# Reshaping a minibinder for an SseB domain protein

On the SseB protein N-terminal domain-containing protein from Eubacteriales, neighboring helices form a hydrophobic patch edged by charged residues, with strands and loops alongside. A 69-residue minibinder covers this surface.

Target sequence: MPQDKSLQMNQTIETAILQLQQSPTPEQLAHTLTVVRRCMQAGGQWIVAVEPVPGGGQVQPRVVTTADGASWWYAFTSFEEQMKSPDTVKSTFLADIDKLFAAALSTPEIAGIIVNPWHCTLQLDKELIRIIQPGRAG

Starting binder sequence: MDEEEELWYLLLLLNIISENGGRSPSDFSKGPRRFYLKKFKPKSPAKRKFYKKLRKMVDKFDEEEEEEE

This is the structural model for those sequences.
């Protein structure tokens, strides 16, 4: 119920991403980022894939490395998006978007977060994450 | 807007919305968008200028919704 409301706000994010894919302009990207900011401020959550930390009893966000050597965390706006993963590993948790962004910015080994890597994809590097976060000058 | 900035806009937008095809392995290396970004120094002043412009647009859109209240 509270989780359902937090995930329901993600429909506006998915719609904005689809619109951006149809009309890829800087204005449409800015709109998409504004939608993400609004959902984040309203307490929105994303589903994060996790994996065990070597030698520990803790988990960490799953890391995917691209051929250029950059590493990313996966996040999903819905369980439908998460279930599209080819891997059957089903360890996930719900993360507040604002806390996930703060954690990513504090993690030097990743370049950012890939939202919905299989469909409705939005690839957020750290600069885009900083743009989404309010409270800078201005 | 100069040609370098327009190329940065196009390459960045294509990279941001690149879908993995649903069945890709853990490596996102196949896309030609990675090749394009390699040719244009990603730490360049053009990249920084694009992000500054983007931030201004996001704040403007957010501010416009507040005015409707």
């Amino acid at each position: 119920m509270p989780q359902d409301k937090s995930l329901q706000m993600n429909q506006t994010i998915e719609t904005a991403i689809l619109q951006l894919q149809q009309s890829p302009t800087p204005e449409q990207l800015a709109h998409t980022l504004t939608v993400v900011r609004r959902c984040m401020q309203a307490g929105g959550q994303w589903i994060v894939a996790v994996e065990p930390v070597p030698g520990g009893g803790q988990v960490q966000p799953r890391v995917v490395t691209t051929a250029d050597g950059a590493s990313w965390w996966y996040a999903f706006t819905s369980f439908e998006e998460q279930m599209k993963s080819p891997d059957t590993v089903k360890s996930t948790f719900l993360a507040d978007i604002d806390k996930l962004f703060a954690a990513a910015l504090s993690t030097p080994e990743i370049a950012g977060i890939i939202v919905n890597p299989w469909h409705c994809t939005l690839q957020l590097d750290k600069e885009l994450i900083r743009i989404i976060q309010p409270g800078r000058a201005g | 807007m100069d040609e370098e900035e327009e190329l940065w806009y196009l390459l960045l937008l294509l990279n941001i919305i690149s879908e993995n095809g649903g069945r890709s392995p853990s490596d996102f290396s196949k896309g030609p968008r990675r090749f394009y970004l390699k040719k244009f120094k990603p730490k360049s002043p053009a990249k920084r200028k694009f992000y500054k412009k983007l931030r201004k647009m996001v704040d403007k859109f957010d501010e416009e919704e507040e005015e409707e209240e």

All structures and binding effects here are computed rather than measured, and may be mistaken. Each variant mutates the reference, meaning the best binder so far.

## N15Y, Y51W and V58I

Binder Asn15 grazes target Gln123. In the binder's third helix, Tyr51 hydrogen-bonds to target Asp125, and Val58 rests against target Ala30, Leu33, Thr34 and Ile131. If we introduce these mutations, we see looser predicted binding.

Tyr15 packs against Gln123, Trp51 bonds to target Glu127 instead, and Ile58 loses Ile131. Extra bulk may fit poorly, though no single mutation can be blamed.

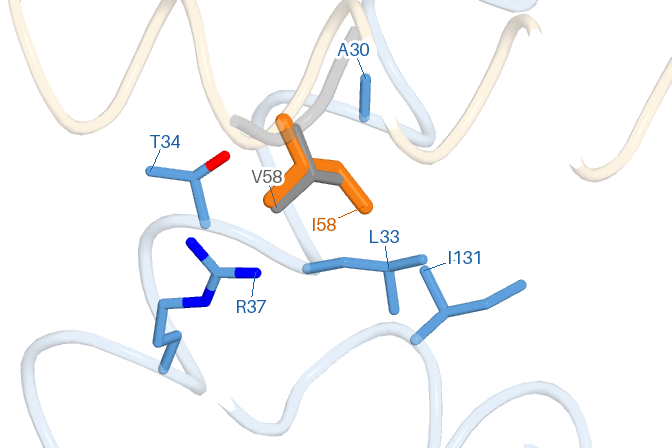
V58I, with the old side chain in gray, the new in orange, and target Ala30, Leu33, Thr34 and Ile131 in blue. Each close-up shows one of several predicted models, with close polar atoms joined by dashes; the discussion ignores those that don't recur across predictions.

## I17Q, D27Q and V58W

Binder Ile17 touches target Leu20 and Gln21, Asp27 has no steady partner, and Val58 sits on the hydrophobic patch. When you put these mutations in, predicted affinity falls sharply.

The complex cannot be modelled reliably. Crowding by tryptophan and the loss of a hydrophobic side chain at binder position 17 are both plausible causes.

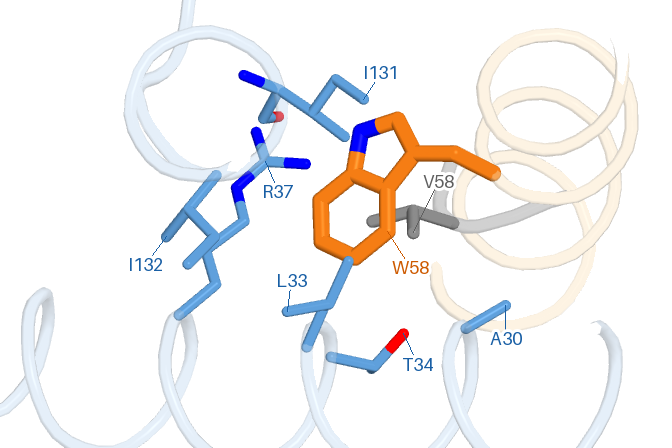
V58W beside target Ala30, Leu33, Thr34 and Ile131.

## R23Y and R34E

Binder Arg23 brushes target Trp118, while Arg34 hydrogen-bonds to target Thr66. The mutations spare predicted affinity, and the reference stays.

Tyr23 meets target Ile114 and Pro117 and bonds to Gln123, but Glu34 disengages, and binder Glu19 and Asn20 lose hydrogen bonds. Gains and losses may cancel.

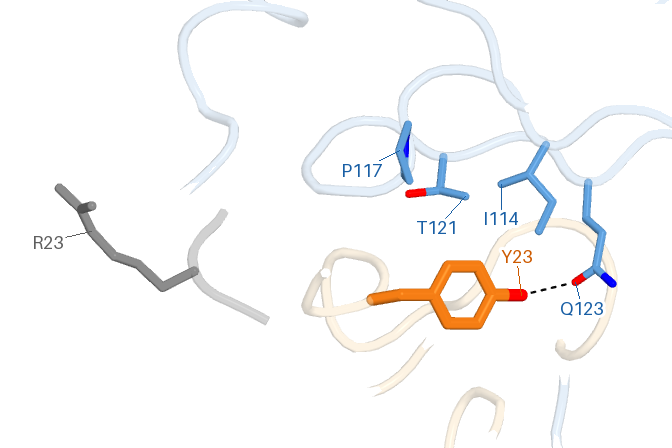
R23Y near target Ile114, Pro117 and Gln123, with the old binder overlaid on the new pose.

## E19L, E65D and E66H

Binder Glu19 hydrogen-bonds to target Gln21 and the Cys120 backbone. Glu65 pairs with target Arg38, which Glu66 only skims. Modelled binding resembles that of the reference, so the mutations are dropped.

Leu19 trades hydrogen bonds for packing against target Ile114 and Thr121, apparently an even exchange. Asp65 preserves the charge and the salt bridge.

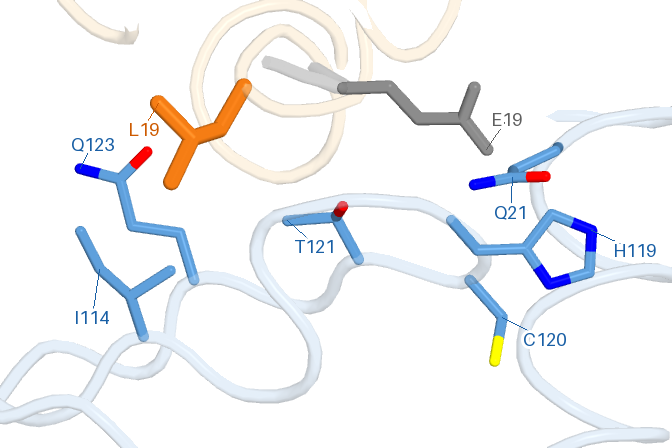
E19L among target Gln21, Ile114, Cys120 and Thr121.

## D27N and F61Y

Binder Asp27 makes no lasting contact, while Phe61 lies against target Ala30, His31 and Thr34. With both mutations, we see steady predicted binding and keep the reference.

Although the binder shifts, Tyr61 has the same partners, suggesting that either aromatic ring serves.

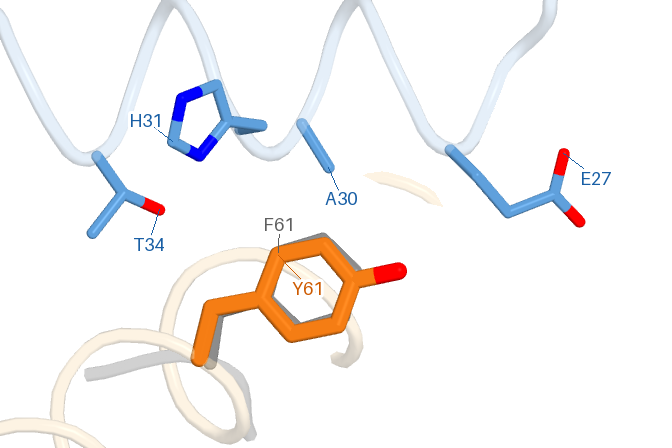
F61Y beside target Ala30, His31 and Thr34.

## Y51D and E68N

Binder Tyr51 bonds to target Asp125 and touches Glu127, Leu128 and Ile131, while binder Glu68 has no steady partner. When you make these mutations, predicted affinity rises, and the variant becomes the reference.

Asp51 retains only Ile131, while binder Leu10 gains target Pro24. The contacts do not readily explain the gain, especially with an acid placed near other acids.

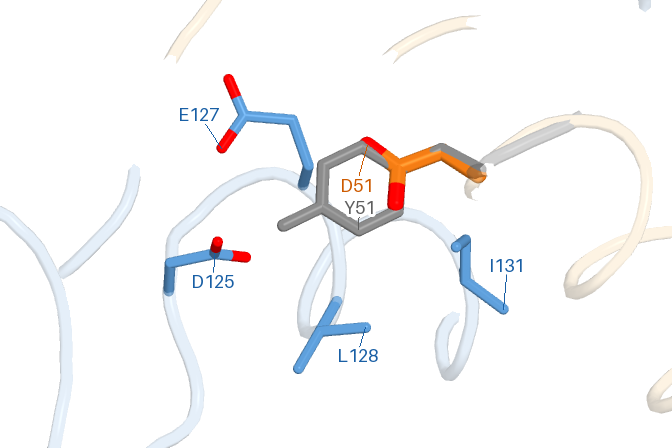
Y51D near target Asp125, Glu127, Leu128 and Ile131.

## L13F, L14A and R55A

Binder Leu13 touches target Leu29, Gln123 and Leu128. Leu14 covers target Leu20 and Gln21, and Arg55 leans on target Ile131. The mutations compromise predicted affinity.

Ala55 still reaches Ile131, but the binder shifts and both Phe13 and Ala14 lose contact. Poorer seating of its first helix is the likely cost.

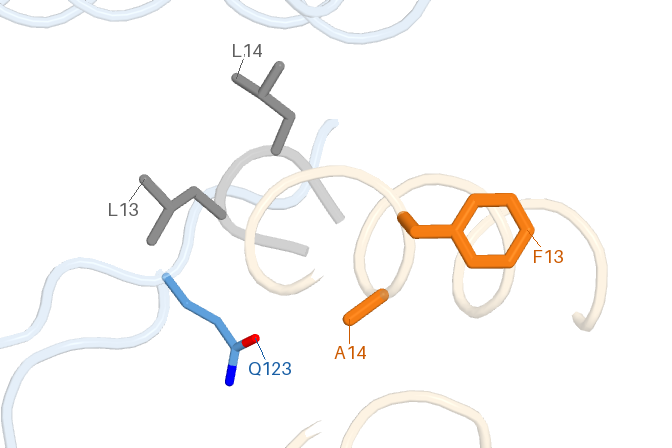
L13F and L14A with target Gln123, the old binder overlaid on the new pose.

## M57E and F61N

Binder Met57 covers target Pro26, Glu27 and Ala30, and Phe61 covers target Ala30, His31 and Thr34. Computed binding matches that of the reference, which stays.

Glu57 keeps only Ala30 and Asn61 only Thr34. Binder Ile16 regains target Leu29 and Leu128, which may compensate.

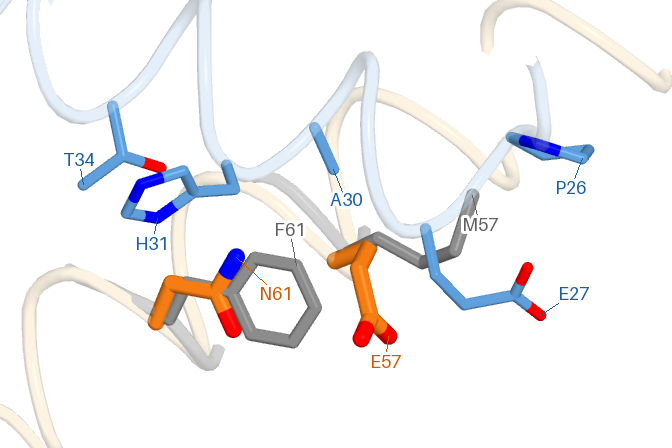
M57E and F61N along target Pro26, Glu27, Ala30, His31 and Thr34.

## N20P, L54I and E69N

Binder Asn20 grazes target Ala67, Leu54 sits on target Leu29, Ala30, Leu33 and Ile131, and binder Glu69 lacks a stable partner. If we introduce these mutations, we see tighter predicted binding, and all are carried forward.

In a shifted pose, Pro20 nestles against target Ile114 and Pro117, and Ile54 exchanges Leu33 for target Pro26. Proline may help by stiffening the loop while adding nonpolar contact.

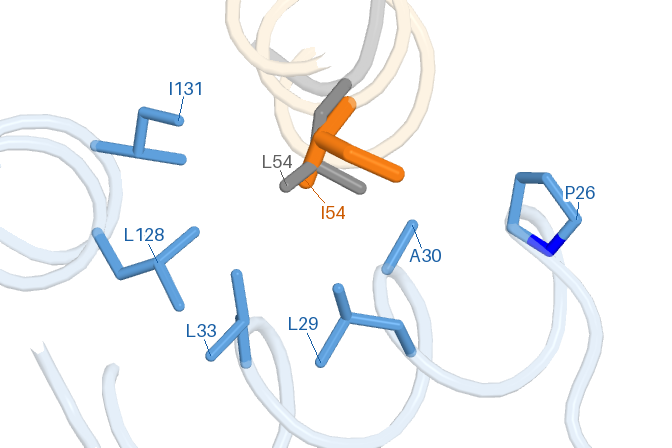
L54I among target Pro26, Leu29, Ala30, Leu33 and Ile131.

## E6R, L13I and F61Y

Binder Glu6 has no steady contact. Leu13 now touches target Pro24, Thr25, Pro26 and Leu29, and Phe61 touches target Glu27, Ala30, His31 and Thr34. With these mutations, predicted affinity rises, giving a new reference.

Ile13 exchanges Leu29 for target Leu20, Tyr61 keeps Ala30 and His31, and Arg6 remains unpaired. Binder Arg55 gains a salt bridge to Glu127. That bridge or the branched isoleucine's fit may contribute.

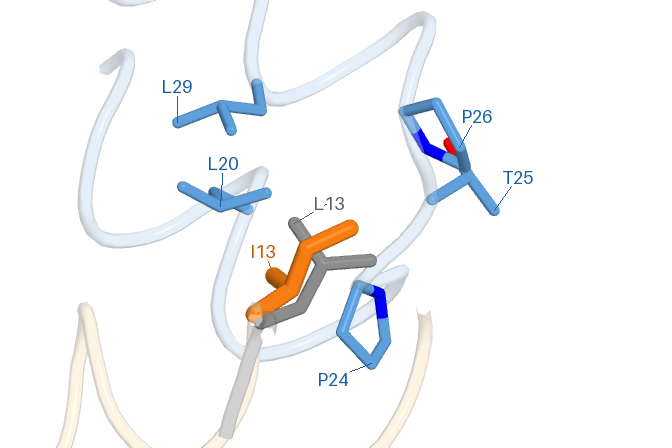
L13I beside target Leu20, Pro24, Thr25, Pro26 and Leu29.

## S18A and M57L

Binder Ser18 skims target Thr121 and Gln123, and Met57 covers target Pro26, Glu27 and Ala30. The mutations leave predicted affinity about level and are not kept.

Both new side chains preserve the old contacts, which probably explains the tie, although binder Arg55 loses its salt bridge.

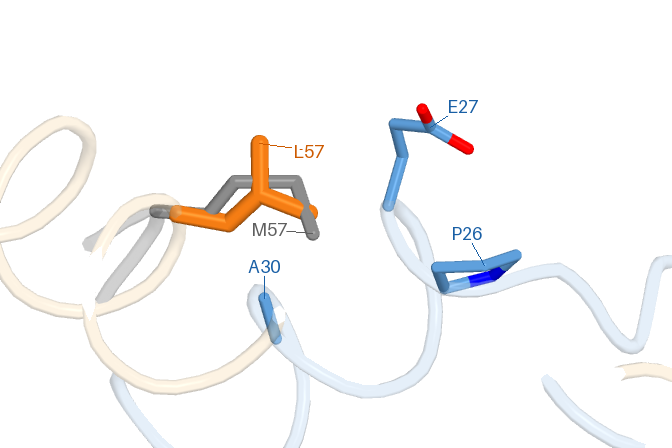
M57L against target Pro26, Glu27 and Ala30.

## L10S and E19P

Binder Leu10 touches target Pro24, and Glu19 touches target Trp118. Predicted binding by this variant surpasses that of the reference, which it replaces.

Ser10 hydrogen-bonds to the Pro24 backbone, Pro19 meets target Thr121, and binder Arg6 takes over from Arg55 in pairing with target Glu127. A well-placed hydroxyl and a stiffer loop could both help.

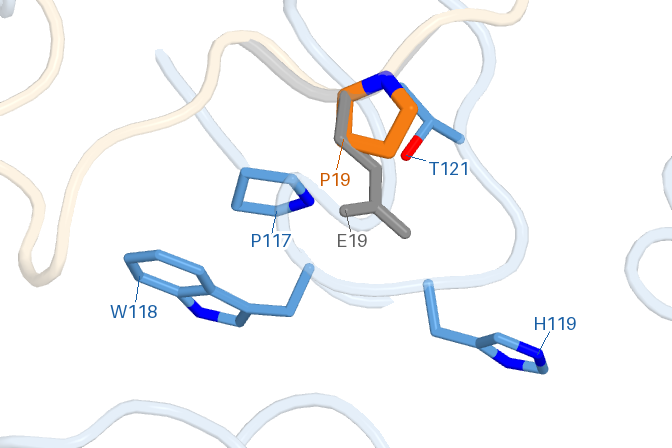
E19P near target Pro117, Trp118, His119 and Thr121.

## S29E, P45E and K53Y

Binder Ser29 shares a backbone hydrogen bond with target Thr65, while binder Pro45 and Lys53 lack steady partners. If we make these mutations, predicted binding loosens.

Tyr53 gains target Pro26 and Glu27, but Glu29 detaches, and binder Pro25 and Phe28 lose target Tyr74 and Pro117, respectively. Unseating the second helix seems to outweigh the gain.

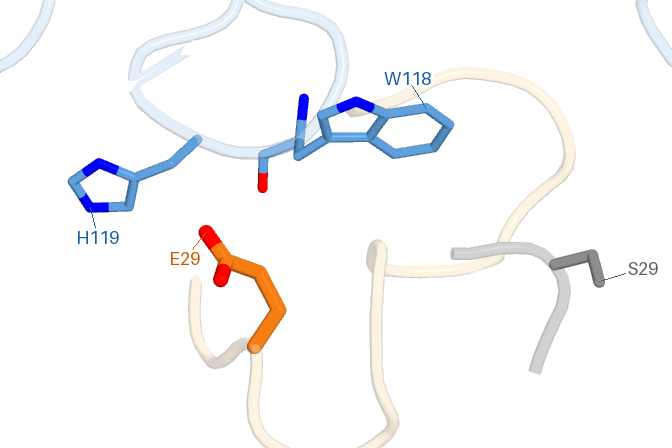
S29E with target Trp118 and His119, the old binder overlaid on the new pose.

## N15L and K41I

Binder Asn15 only brushes target Gln123, and Lys41 makes no lasting contact. When you put these mutations in, predicted affinity falls steeply.

Neither new residue gains a partner, while binder Arg6, Ser10 and Pro19 lose their recently acquired contacts. The effect appears indirect, and local contacts do not explain its size.

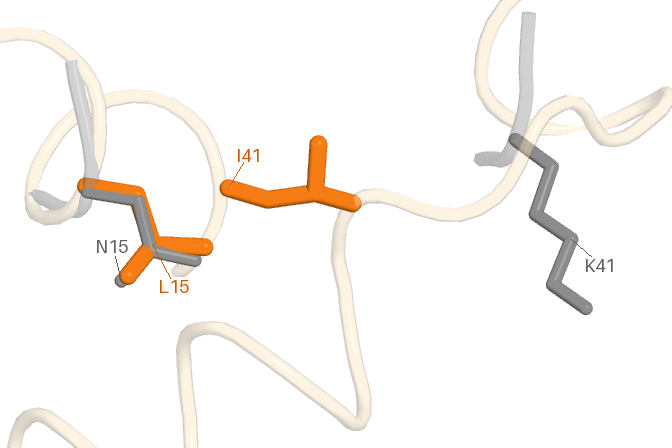
N15L and K41I, with no target residue close enough to draw.

## Y9F, K39H and D51Y

In the binder, Tyr9 rests on target Pro26, Lys39 has no steady partner, and Asp51 lies against the like-charged target Glu127. The mutations severely compromise predicted affinity.

Phe9 keeps Pro26, His39 stays unengaged, and Tyr51 recovers its bond to target Asp125. However, binder Pro25 and Phe28 lose packing. A large ring at position 51 may disturb the wider fit, consistent with the earlier variants there, though none isolates it.

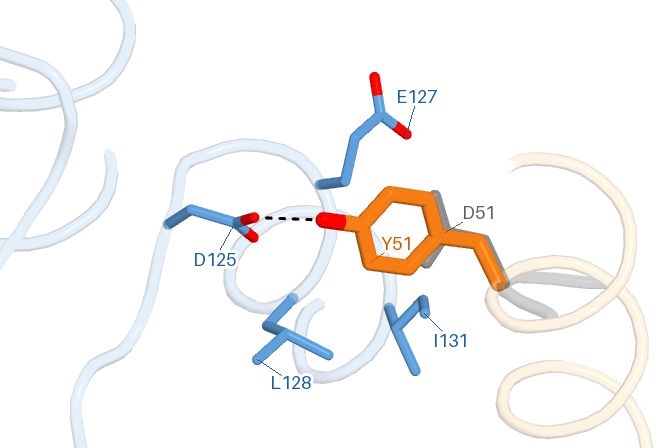
D51Y near target Asp125, Glu127, Leu128 and Ile131.

## S10R, M57I and D59E

Binder Ser10 bonds to target Pro24, Met57 covers target Pro26, Glu27 and Ala30, and Asp59 pairs with target Arg37. Modelled binding resembles that of the reference, which is retained.

Arg10 merely packs against Pro24, Ile57 keeps the same partners, and Glu59 loses the salt bridge. New contacts from binder Lys53 and Tyr61 may offset the losses.

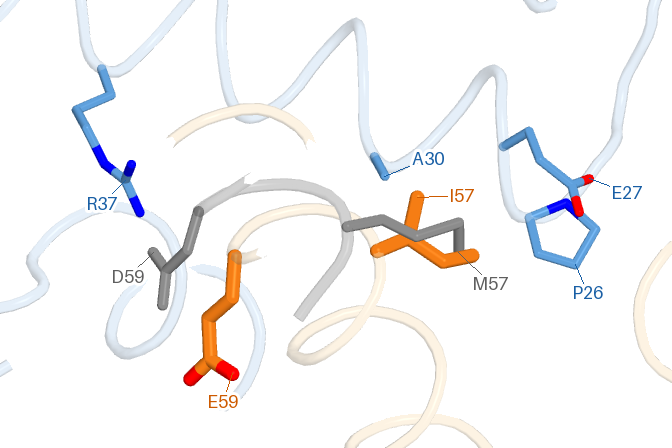
M57I and D59E with target Pro26, Glu27, Ala30 and Arg37.

## Y9A, P20R and D62W

Binder Tyr9 touches target Pro26, Pro20 meets target Ile114 and Pro117, and Asp62 forms salt bridges with target Arg37 and Arg38. If we introduce these mutations, we see looser predicted binding.

Ala9 hardly reaches Pro26, Arg20 offers only a backbone bond to Pro117, and Trp62 lies against the arginines without balancing their charge. Lost packing and lost charge pairing probably share the cost.

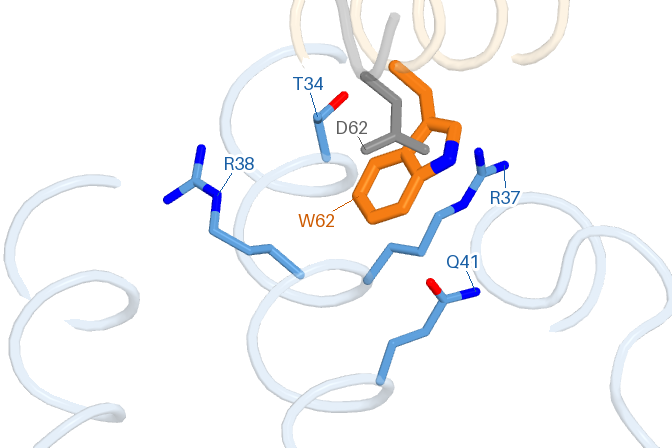
D62W beside target Thr34, Arg37, Arg38 and Gln41.

## What this target wants from a binder

The best design is the reference established by L10S and E19P, which also carries E6R, L13I, N20P, Y51D, L54I, F61Y, E68N and E69N. Its predicted binding is far better than the starting binder's, and its interface is modelled with confidence.

Final sequence: MDEEERLWYSLLILNIISPPGGRSPSDFSKGPRRFYLKKFKPKSPAKRKFDKKIRKMVDKYDEEEEENN

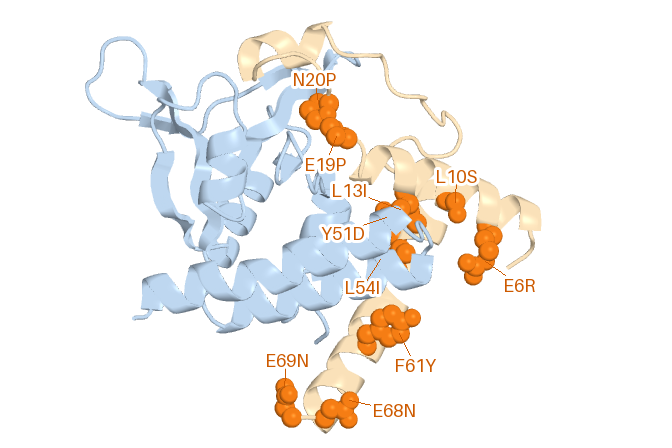
The final complex, with the target in pale blue, the binder in pale orange and mutated side chains as orange spheres.

The predictions favor compact aliphatic residues at binder positions 13, 54 and 58, covering the patch around target Pro26, Leu29, Ala30 and Ile131. They also favor prolines at 19 and 20, and a second helix that seats binder Pro25 and Phe28 against target Trp118. At the rim, the favored design pairs Asp62 with target Arg37 and Arg38, Arg6 with target Glu127, and Ser10 with the target's Pro24 backbone. Binder positions 57 and 61 tolerate varied chemistry.

Because mutations come in groups, these preferences are inferences. The predictions argue against bulky rings at binder positions 13, 51, 58 and 62, against glutamate at 29, and against making 15 and 41 hydrophobic together, even though both make little or no contact with the target.